Q: The target is Bromodomain-containing protein homolog, Bromo domain, from Drosophila melanogaster: LQLNPLEAALNKLLDALEARDSMQIFREPVDTSEVPDYTDIVKQPMDLGTMRAKLKECQYNSLEQLEADFDLMIQNCLAYNNKDTVFYRAGIRMRDQAAPLFVQV
The starting binder is a nanobody, numbered sequentially: QLQLVESGGGLVQAGGSLRLSCTASGSAYLMGWFRQGPGKEREFVASINVSSGSIYYADSVKGRFTISRDNAKNTLYLQMNSLKSEDTAVYYCAAARYGGPNGDADHWGKGTRVTVSS

Predicted starting complex, target first:
Amino acid sequence: LQLNPLEAALNKLLDALEARDSMQIFREPVDTSEVPDYTDIVKQPMDLGTMRAKLKECQYNSLEQLEADFDLMIQNCLAYNNKDTVFYRAGIRMRDQAAPLFVQV
Amino acid sequence: QLQLVESGGGLVQAGGSLRLSCTASGSAYLMGWFRQGPGKEREFVASINVSSGSIYYADSVKGRFTISRDNAKNTLYLQMNSLKSEDTAVYYCAAARYGGPNGDADHWGKGTRVTVSS
């Protein structure tokens, strides 16, 4: 069972995205037991670990679908966190650093 | 205000070991170690998600460094083995908290210097 060309490209893209997550903020779902009000604001949580799992389960049929989940992850980060926080600034940095990766894929 | 105090830095020969400590005045969601070598930008070394227990390492230190935490003492450790001259840097403890719209800024210690001689 070999990865098709799309799956191979998306795996490489996720590796590159993870490399840009320098503070490791986006690697796993936000723990709602530790952040109880999170889902009051964020209705569809998303993170790089979940995106990797979805890829392994063949849930992405295009680059655009993976990009949509990435954009959702960033939108959630910017919606929940105050602009003066590390989390908000990391979201902005991640968005900016990732933009060229989606053009190059 | 969350305060972070690092200790354990020093001079060590290549191949040696050091253990860094960071004592926090309270809890945080994420804790980690960063370092800044001479003439370089600050770079990620290792982190622990206090909530899940998940641990992440920079590729350059995997297999040589071990991050751990003593929950009772609010103390973060970095065991550094098989040290190389490239590991020479000021090591910073960092912590982050979620707080929603009113969340705090990042918390950083003042750093502890590690010098690895060849």

A: Every structure and outcome here is computed; none is measured.

Q: Binder L30 rests against target I25 and F87, G100's backbone hydrogen-bonds to target Y80, and N102 has no steady partner. How does L30->Y/G100->I/N102->Y affect binding strength?

A: Predicted binding strength decreases, so the start remains the reference, the design each variant builds on. No reliable pose emerges, and no single substitution can be blamed.

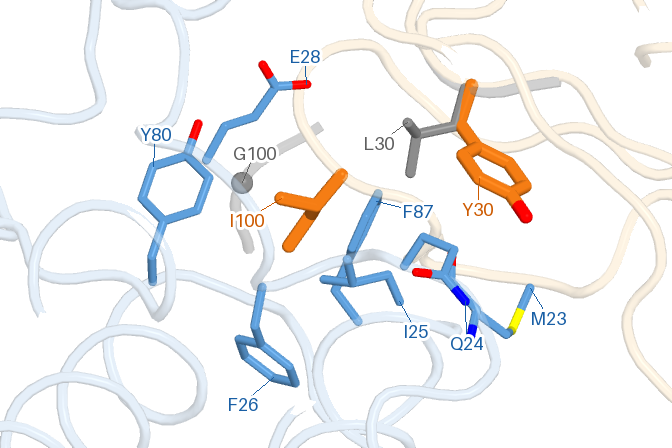
G100->I/L30->Y overlaid on the reference pose near target I25, Y80 and F87, with old side chains gray, new ones orange and target residues blue. Dashes in these pictures mark polar contacts in a single prediction; the text counts only contacts that most of the models share.

Q: Suppose G100->Y is introduced alone, where the backbone bonds to target Y80. What happens?

A: Probably little change in predicted binding. The tyrosine only grazes target N82. Binder P101 loses its backbone bond to that residue, while binder F34 gains contact with target S22. The ring apparently finds little to grip.

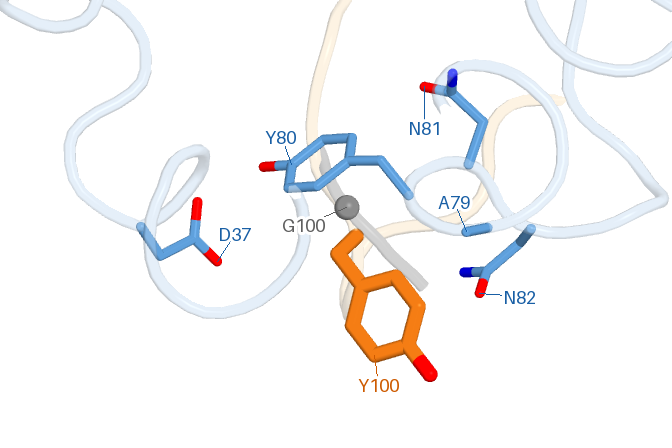
G100->Y near target Y80 and N82.

Q: Binder L30 touches target I25 and F87, G100 bonds to target Y80, and G103 brushes target N82 and T85. Which way does L30->Y/G100->H/G103->P shift affinity?

A: Upward; predicted affinity rises, and this becomes the reference. Y30 keeps the leucine's contacts and hydrogen-bonds to target I25's backbone. H100 both bonds to and leans against target Y80, P103 skims target D84, and binder P101 loses its bond to target N82. The added contacts may help, but the three substitutions cannot be credited separately.

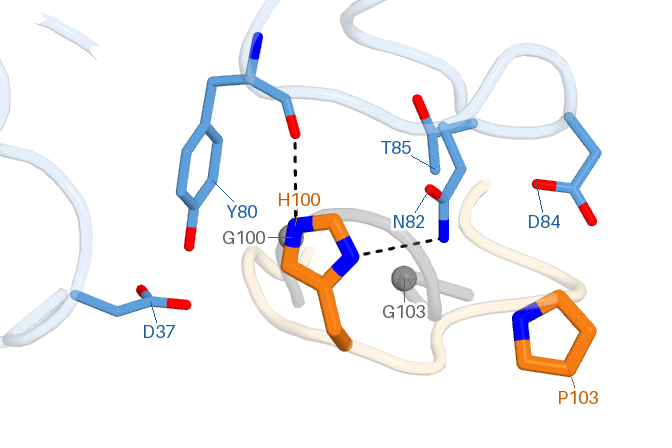
G100->H/G103->P near target Y80, N82 and D84.

Q: Binder Y29 hydrogen-bonds to target D31's backbone and lies against target D31, E34 and V35. Where does Y29->F land relative to the reference?

A: Far below it in the predictions, with no dependable pose. Phenylalanine lacks only the hydroxyl, which suggests that this group's hydrogen bond anchors the ring.

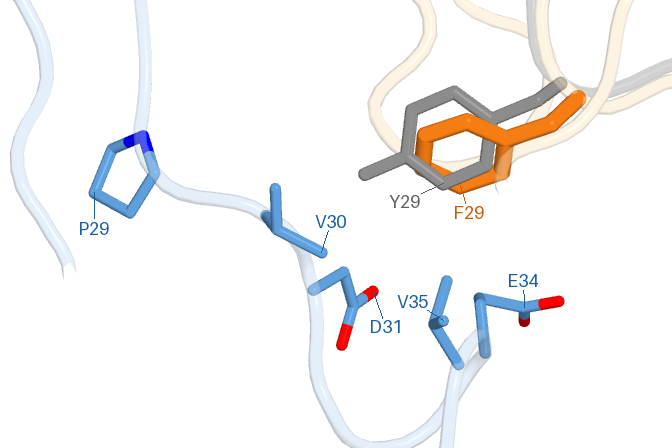
Y29->F near target D31, E34 and V35.

Q: Is Y29->R, at that same contact with target D31, E34 and V35, a gain or a loss?

A: A large predicted loss, and the binder's placement is uncertain. Arginine could complement the nearby acids, but charge seemingly cannot replace a rigid ring with a well-placed hydroxyl.

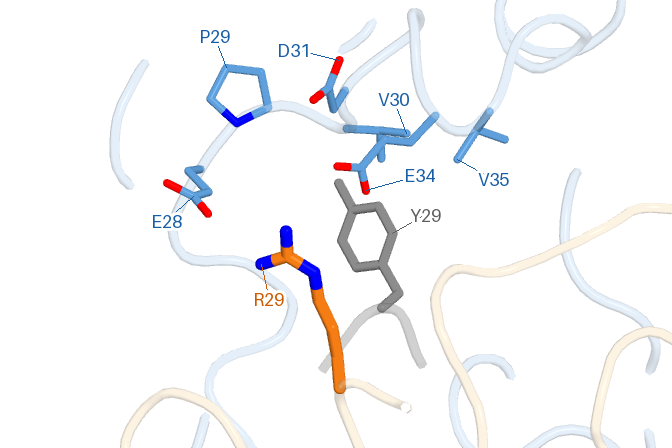
Y29->R near target E28, D31 and E34.

Q: Binder A96 touches target F87. Assume A96->L is introduced. Is binding predicted to drop?

A: No, it's predicted to rise sharply, making this the reference. L96 reaches both V86 and F87 on the target helix, probably burying hydrophobic surface that alanine's methyl leaves uncovered. Binder F44 also gains contact with target M23, binder D106 with target T85, and binder Y57's backbone bonds to target Q24.

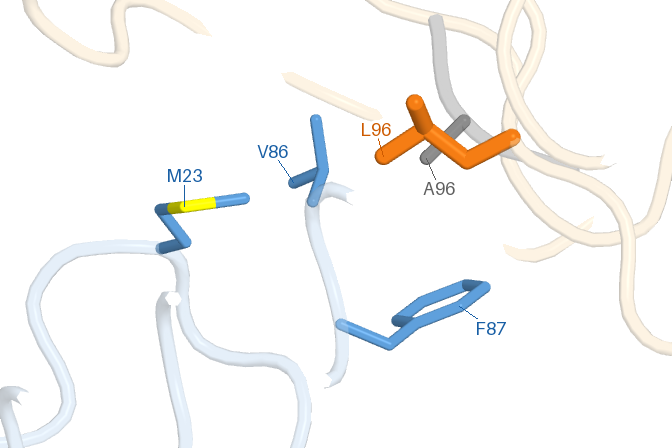
A96->L near target M23, V86 and F87.

Q: Binder S54 hydrogen-bonds to target E28, L96 covers target V86 and F87, and G99 grazes target D37 and Y80. What is the impact of S54->R/L96->Y/G99->K?

A: Computed binding strength decreases greatly, leaving no trustworthy pose. All three residues grow, so crowding is plausible, though its source is unresolved.

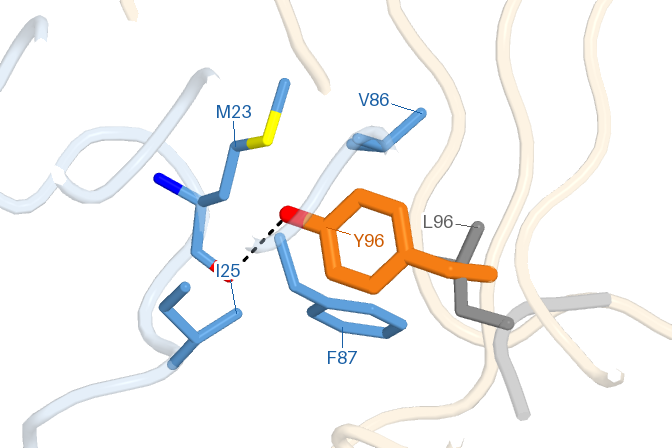
L96->Y near target I25, V86 and F87.

Q: Binder S52 bonds to target E28, and L96 meets target V86 and F87. Binder D106 touches target T85 and V86, bonding to the latter's backbone. Suppose S52->H/L96->D/D106->R is introduced?

A: Binding is expected to weaken severely, and the contacts cannot be read reliably. Burying aspartate against hydrophobic residues is probably costly, but the charge reversal at 106 or the loss of serine could also matter.

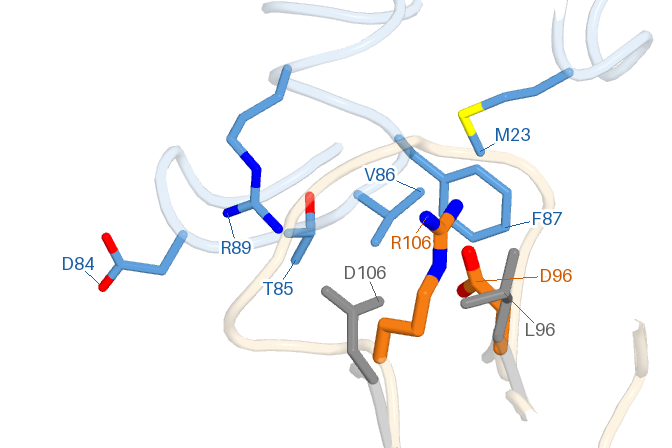
D106->R/L96->D overlaid on the reference pose near target V86, F87 and R89.

Q: Binder Y30 contacts target I25 and F87, bonding to I25's backbone; S51 bonds to target D31; L96 touches target V86 and F87. In which direction does Y30->L/S51->E/L96->A move affinity?

A: Steeply downward in the predictions, without a settled pose. Alanine undoes the favorable leucine substitution, and glutamate may repel target D31, but the individual costs are unknown.

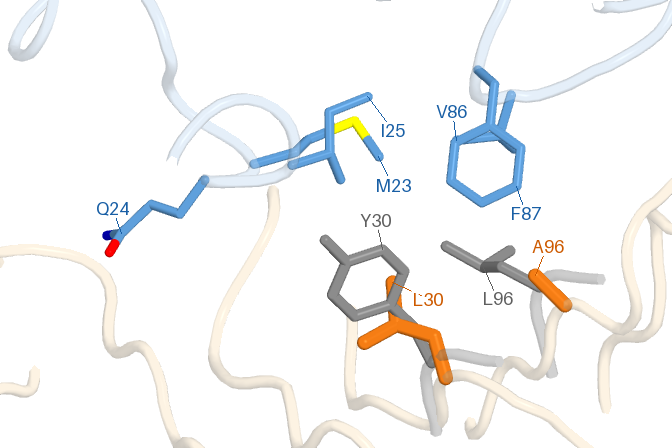
Y30->L/L96->A overlaid on the reference pose near target I25, V86 and F87.

Q: Binder N49 hydrogen-bonds to target E28. Where does N49->M land against the reference?

A: Far below it, as modelled. Methionine touches target I25 and E28 but cannot donate that bond. Binder Y56 also loses its bond to E28, while binder Y30 leaves target F87 and switches its bond from target I25's backbone to M23's. Binder D106 gains a salt bridge with target R89. Depriving E28 of polar partners may explain the drop.

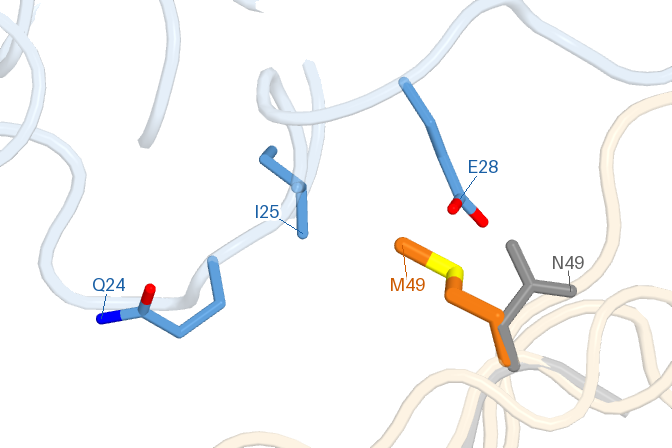
N49->M near target I25 and E28.

Q: Binder Y56 lies along target Q24 and R27 and bonds to target E28. Is Y56->H a gain or a loss?

A: Seemingly neither; a predicted wash, so the reference stays. Histidine touches and hydrogen-bonds to target Q24. Binder G99 gains backbone bonds to target N81 and N82, perhaps offsetting losses that include binder Y30's bond to target I25.

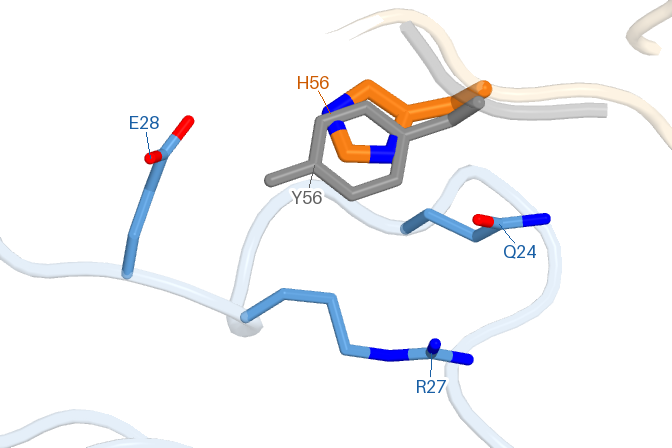
Y56->H near target Q24, R27 and E28.

Q: Assume L96->R replaces the leucine against target V86 and F87. Is binding predicted to drop?

A: Yes, it's predicted to drop heavily, with no convincing pose. This hydrophobic patch probably offers little compensation for stripping water from a charged side chain.

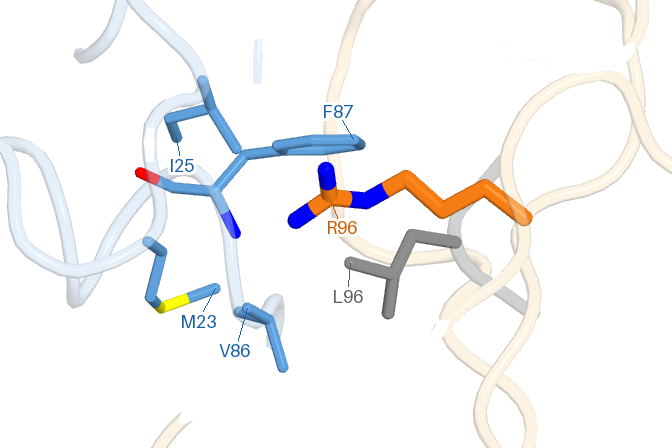
L96->R overlaid on the reference pose near target V86 and F87.

Q: Binder D106 contacts target T85 and V86 and bonds to V86's backbone. What does D106->W do to binding strength?

A: Predicted strength decreases sharply. The pose is too uncertain to show why, but tryptophan may be too bulky for a spot where a short polar group fits.

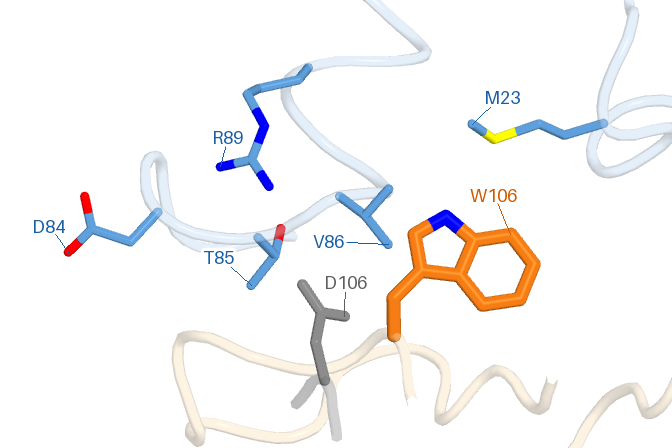
D106->W near target T85, V86 and R89.

Q: Suppose N49->R replaces the asparagine bonded to target E28. What happens?

A: Modelled binding weakens, although arginine forms a salt bridge with E28. Binder S52 loses its own bond to that glutamate, among other contact changes. The longer side chain may disturb the surrounding hydrogen bonds enough to outweigh the charge pairing.

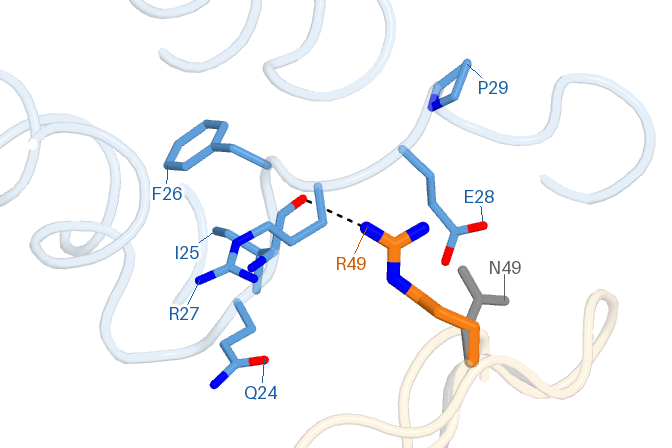
N49->R near target R27 and E28.

Q: Binder Y56 contacts target Q24, R27 and E28. Which way does Y56->D shift affinity?

A: Downward; predicted affinity drops greatly, and no clear pose results. Aspartate removes the ring that tyrosine and histidine both supply, and its charge may repel target E28.

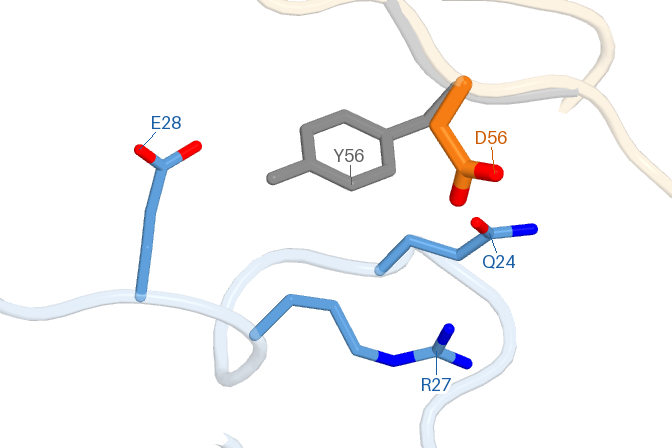
Y56->D overlaid on the reference pose near target Q24, R27 and E28.

Q: Binder H100 touches and hydrogen-bonds to target Y80. Where does H100->S land?

A: Above the reference in the predictions, so it takes over that role. Serine only brushes target N82 and T85. Binder N102 gains a bond to target D84's backbone and binder S51 settles against target D31, while binder Y30's bond to target I25 and Y98's contact with target N81 disappear. Serine's own contacts don't explain the gain; it may let the loop sit better.

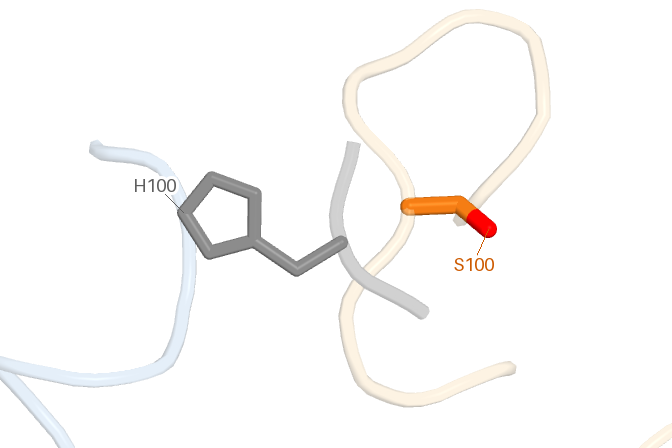
H100->S, with the previous binder overlaid on the new pose.

Q: Binder Y29 still bonds to target D31's backbone and touches D31, E34 and V35. On this reference, is Y29->F a gain or a loss?

A: A large predicted loss again. Phenylalanine retains only the contact with target E34, and binder N102 loses its bond to target D84. That supports the idea that the hydroxyl holds the ring in place.

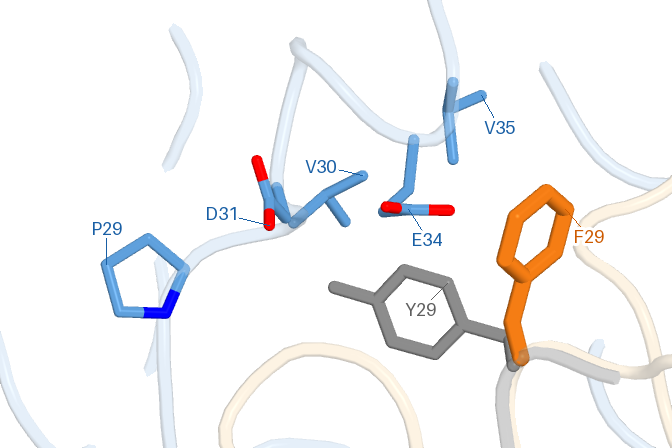
Y29->F beside target D31, E34 and V35.

Q: Binder N49 bonds to target E28, Y98 nestles among target V30, V35, Y80 and F87, and G99 skims target Y80, N81 and N82. Assuming N49->W/Y98->K/G99->R, is binding predicted to drop?

A: Yes, it's predicted to drop steeply, with no credible pose. Lysine probably suits that hydrophobic pocket poorly, and tryptophan may crowd target E28, but neither effect is isolated.

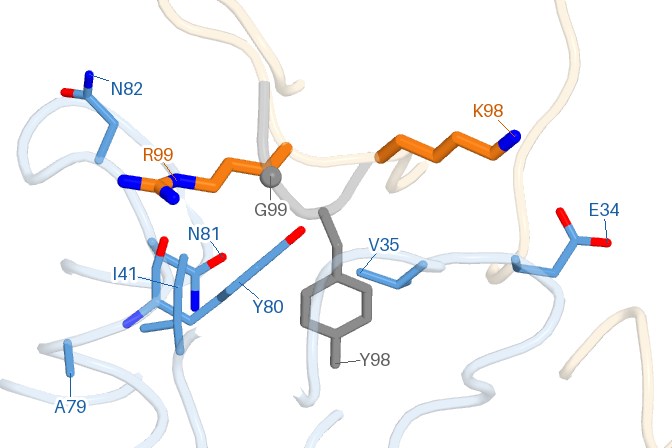
Y98->K/G99->R near target V35, Y80 and N82.

Q: Binder S54 bonds to target E28, Y98 contacts target V30, V35, Y80 and F87, and N102 bonds to target D84's backbone. What is the impact of S54->Y/Y98->V/N102->R?

A: Predicted binding strength decreases greatly, and the pose shifts. Y54 touches target E28 without bonding, V98 meets only target E34, and R102 has no steady partner. Binder Y29 and Y57 lose their bonds to target D31 and Q24, respectively. Emptying the pocket plausibly contributes, alongside the lost hydrogen bonds.

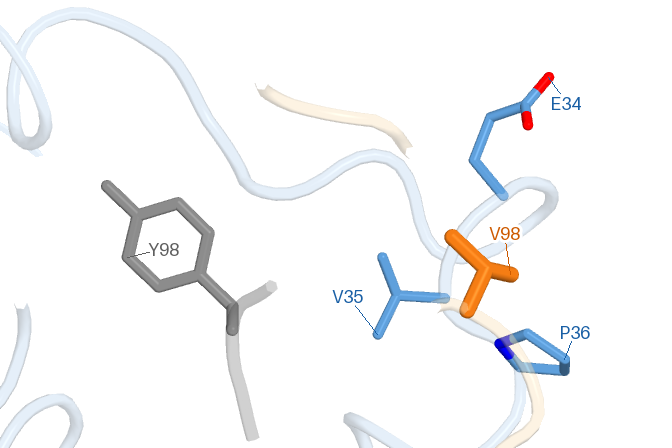
Y98->V near target E34, V35 and P36, with the previous binder overlaid on the new pose.

Q: Which design ranks best overall?

A: The one carrying L30->Y/A96->L/G100->S/G103->P, predicted to bind far better than the start, with a confidently modelled interface: QLQLVESGGGLVQAGGSLRLSCTASGSAYYMGWFRQGPGKEREFVASINVSSGSIYYADSVKGRFTISRDNAKNTLYLQMNSLKSEDTAVYYCAALRYGSPNPDADHWGKGTRVTVSS

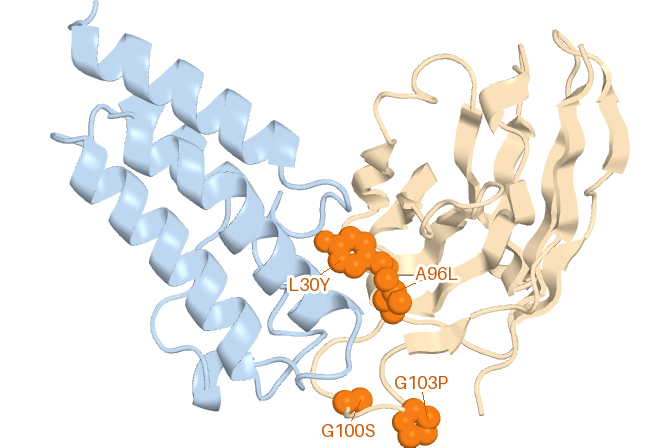
The final complex, with the target pale blue, the binder pale orange and side chains that differ from the start as orange spheres.

Q: What does this target want from a binder?

A: The predictions favor hydrophobic packing bordered by hydrogen bonds. Leucine at binder position 96 suits target V86 and F87, and tyrosine at 29 supplies a hydroxyl for target D31's backbone. Binder Y30 and Y98 add aromatic contacts around target F87, though neither is varied alone.

They also favor short hydrogen-bond donors at binder 49, 52 and 54 around target E28, with the clearest evidence for N49. Tyrosine or histidine serves at 56, and aspartate at 106. Serine outranks histidine at 100, despite touching the target less.

They disfavor charge or a small side chain at 96, phenylalanine or arginine at 29, long side chains at 49, aspartate at 56 and tryptophan at 106.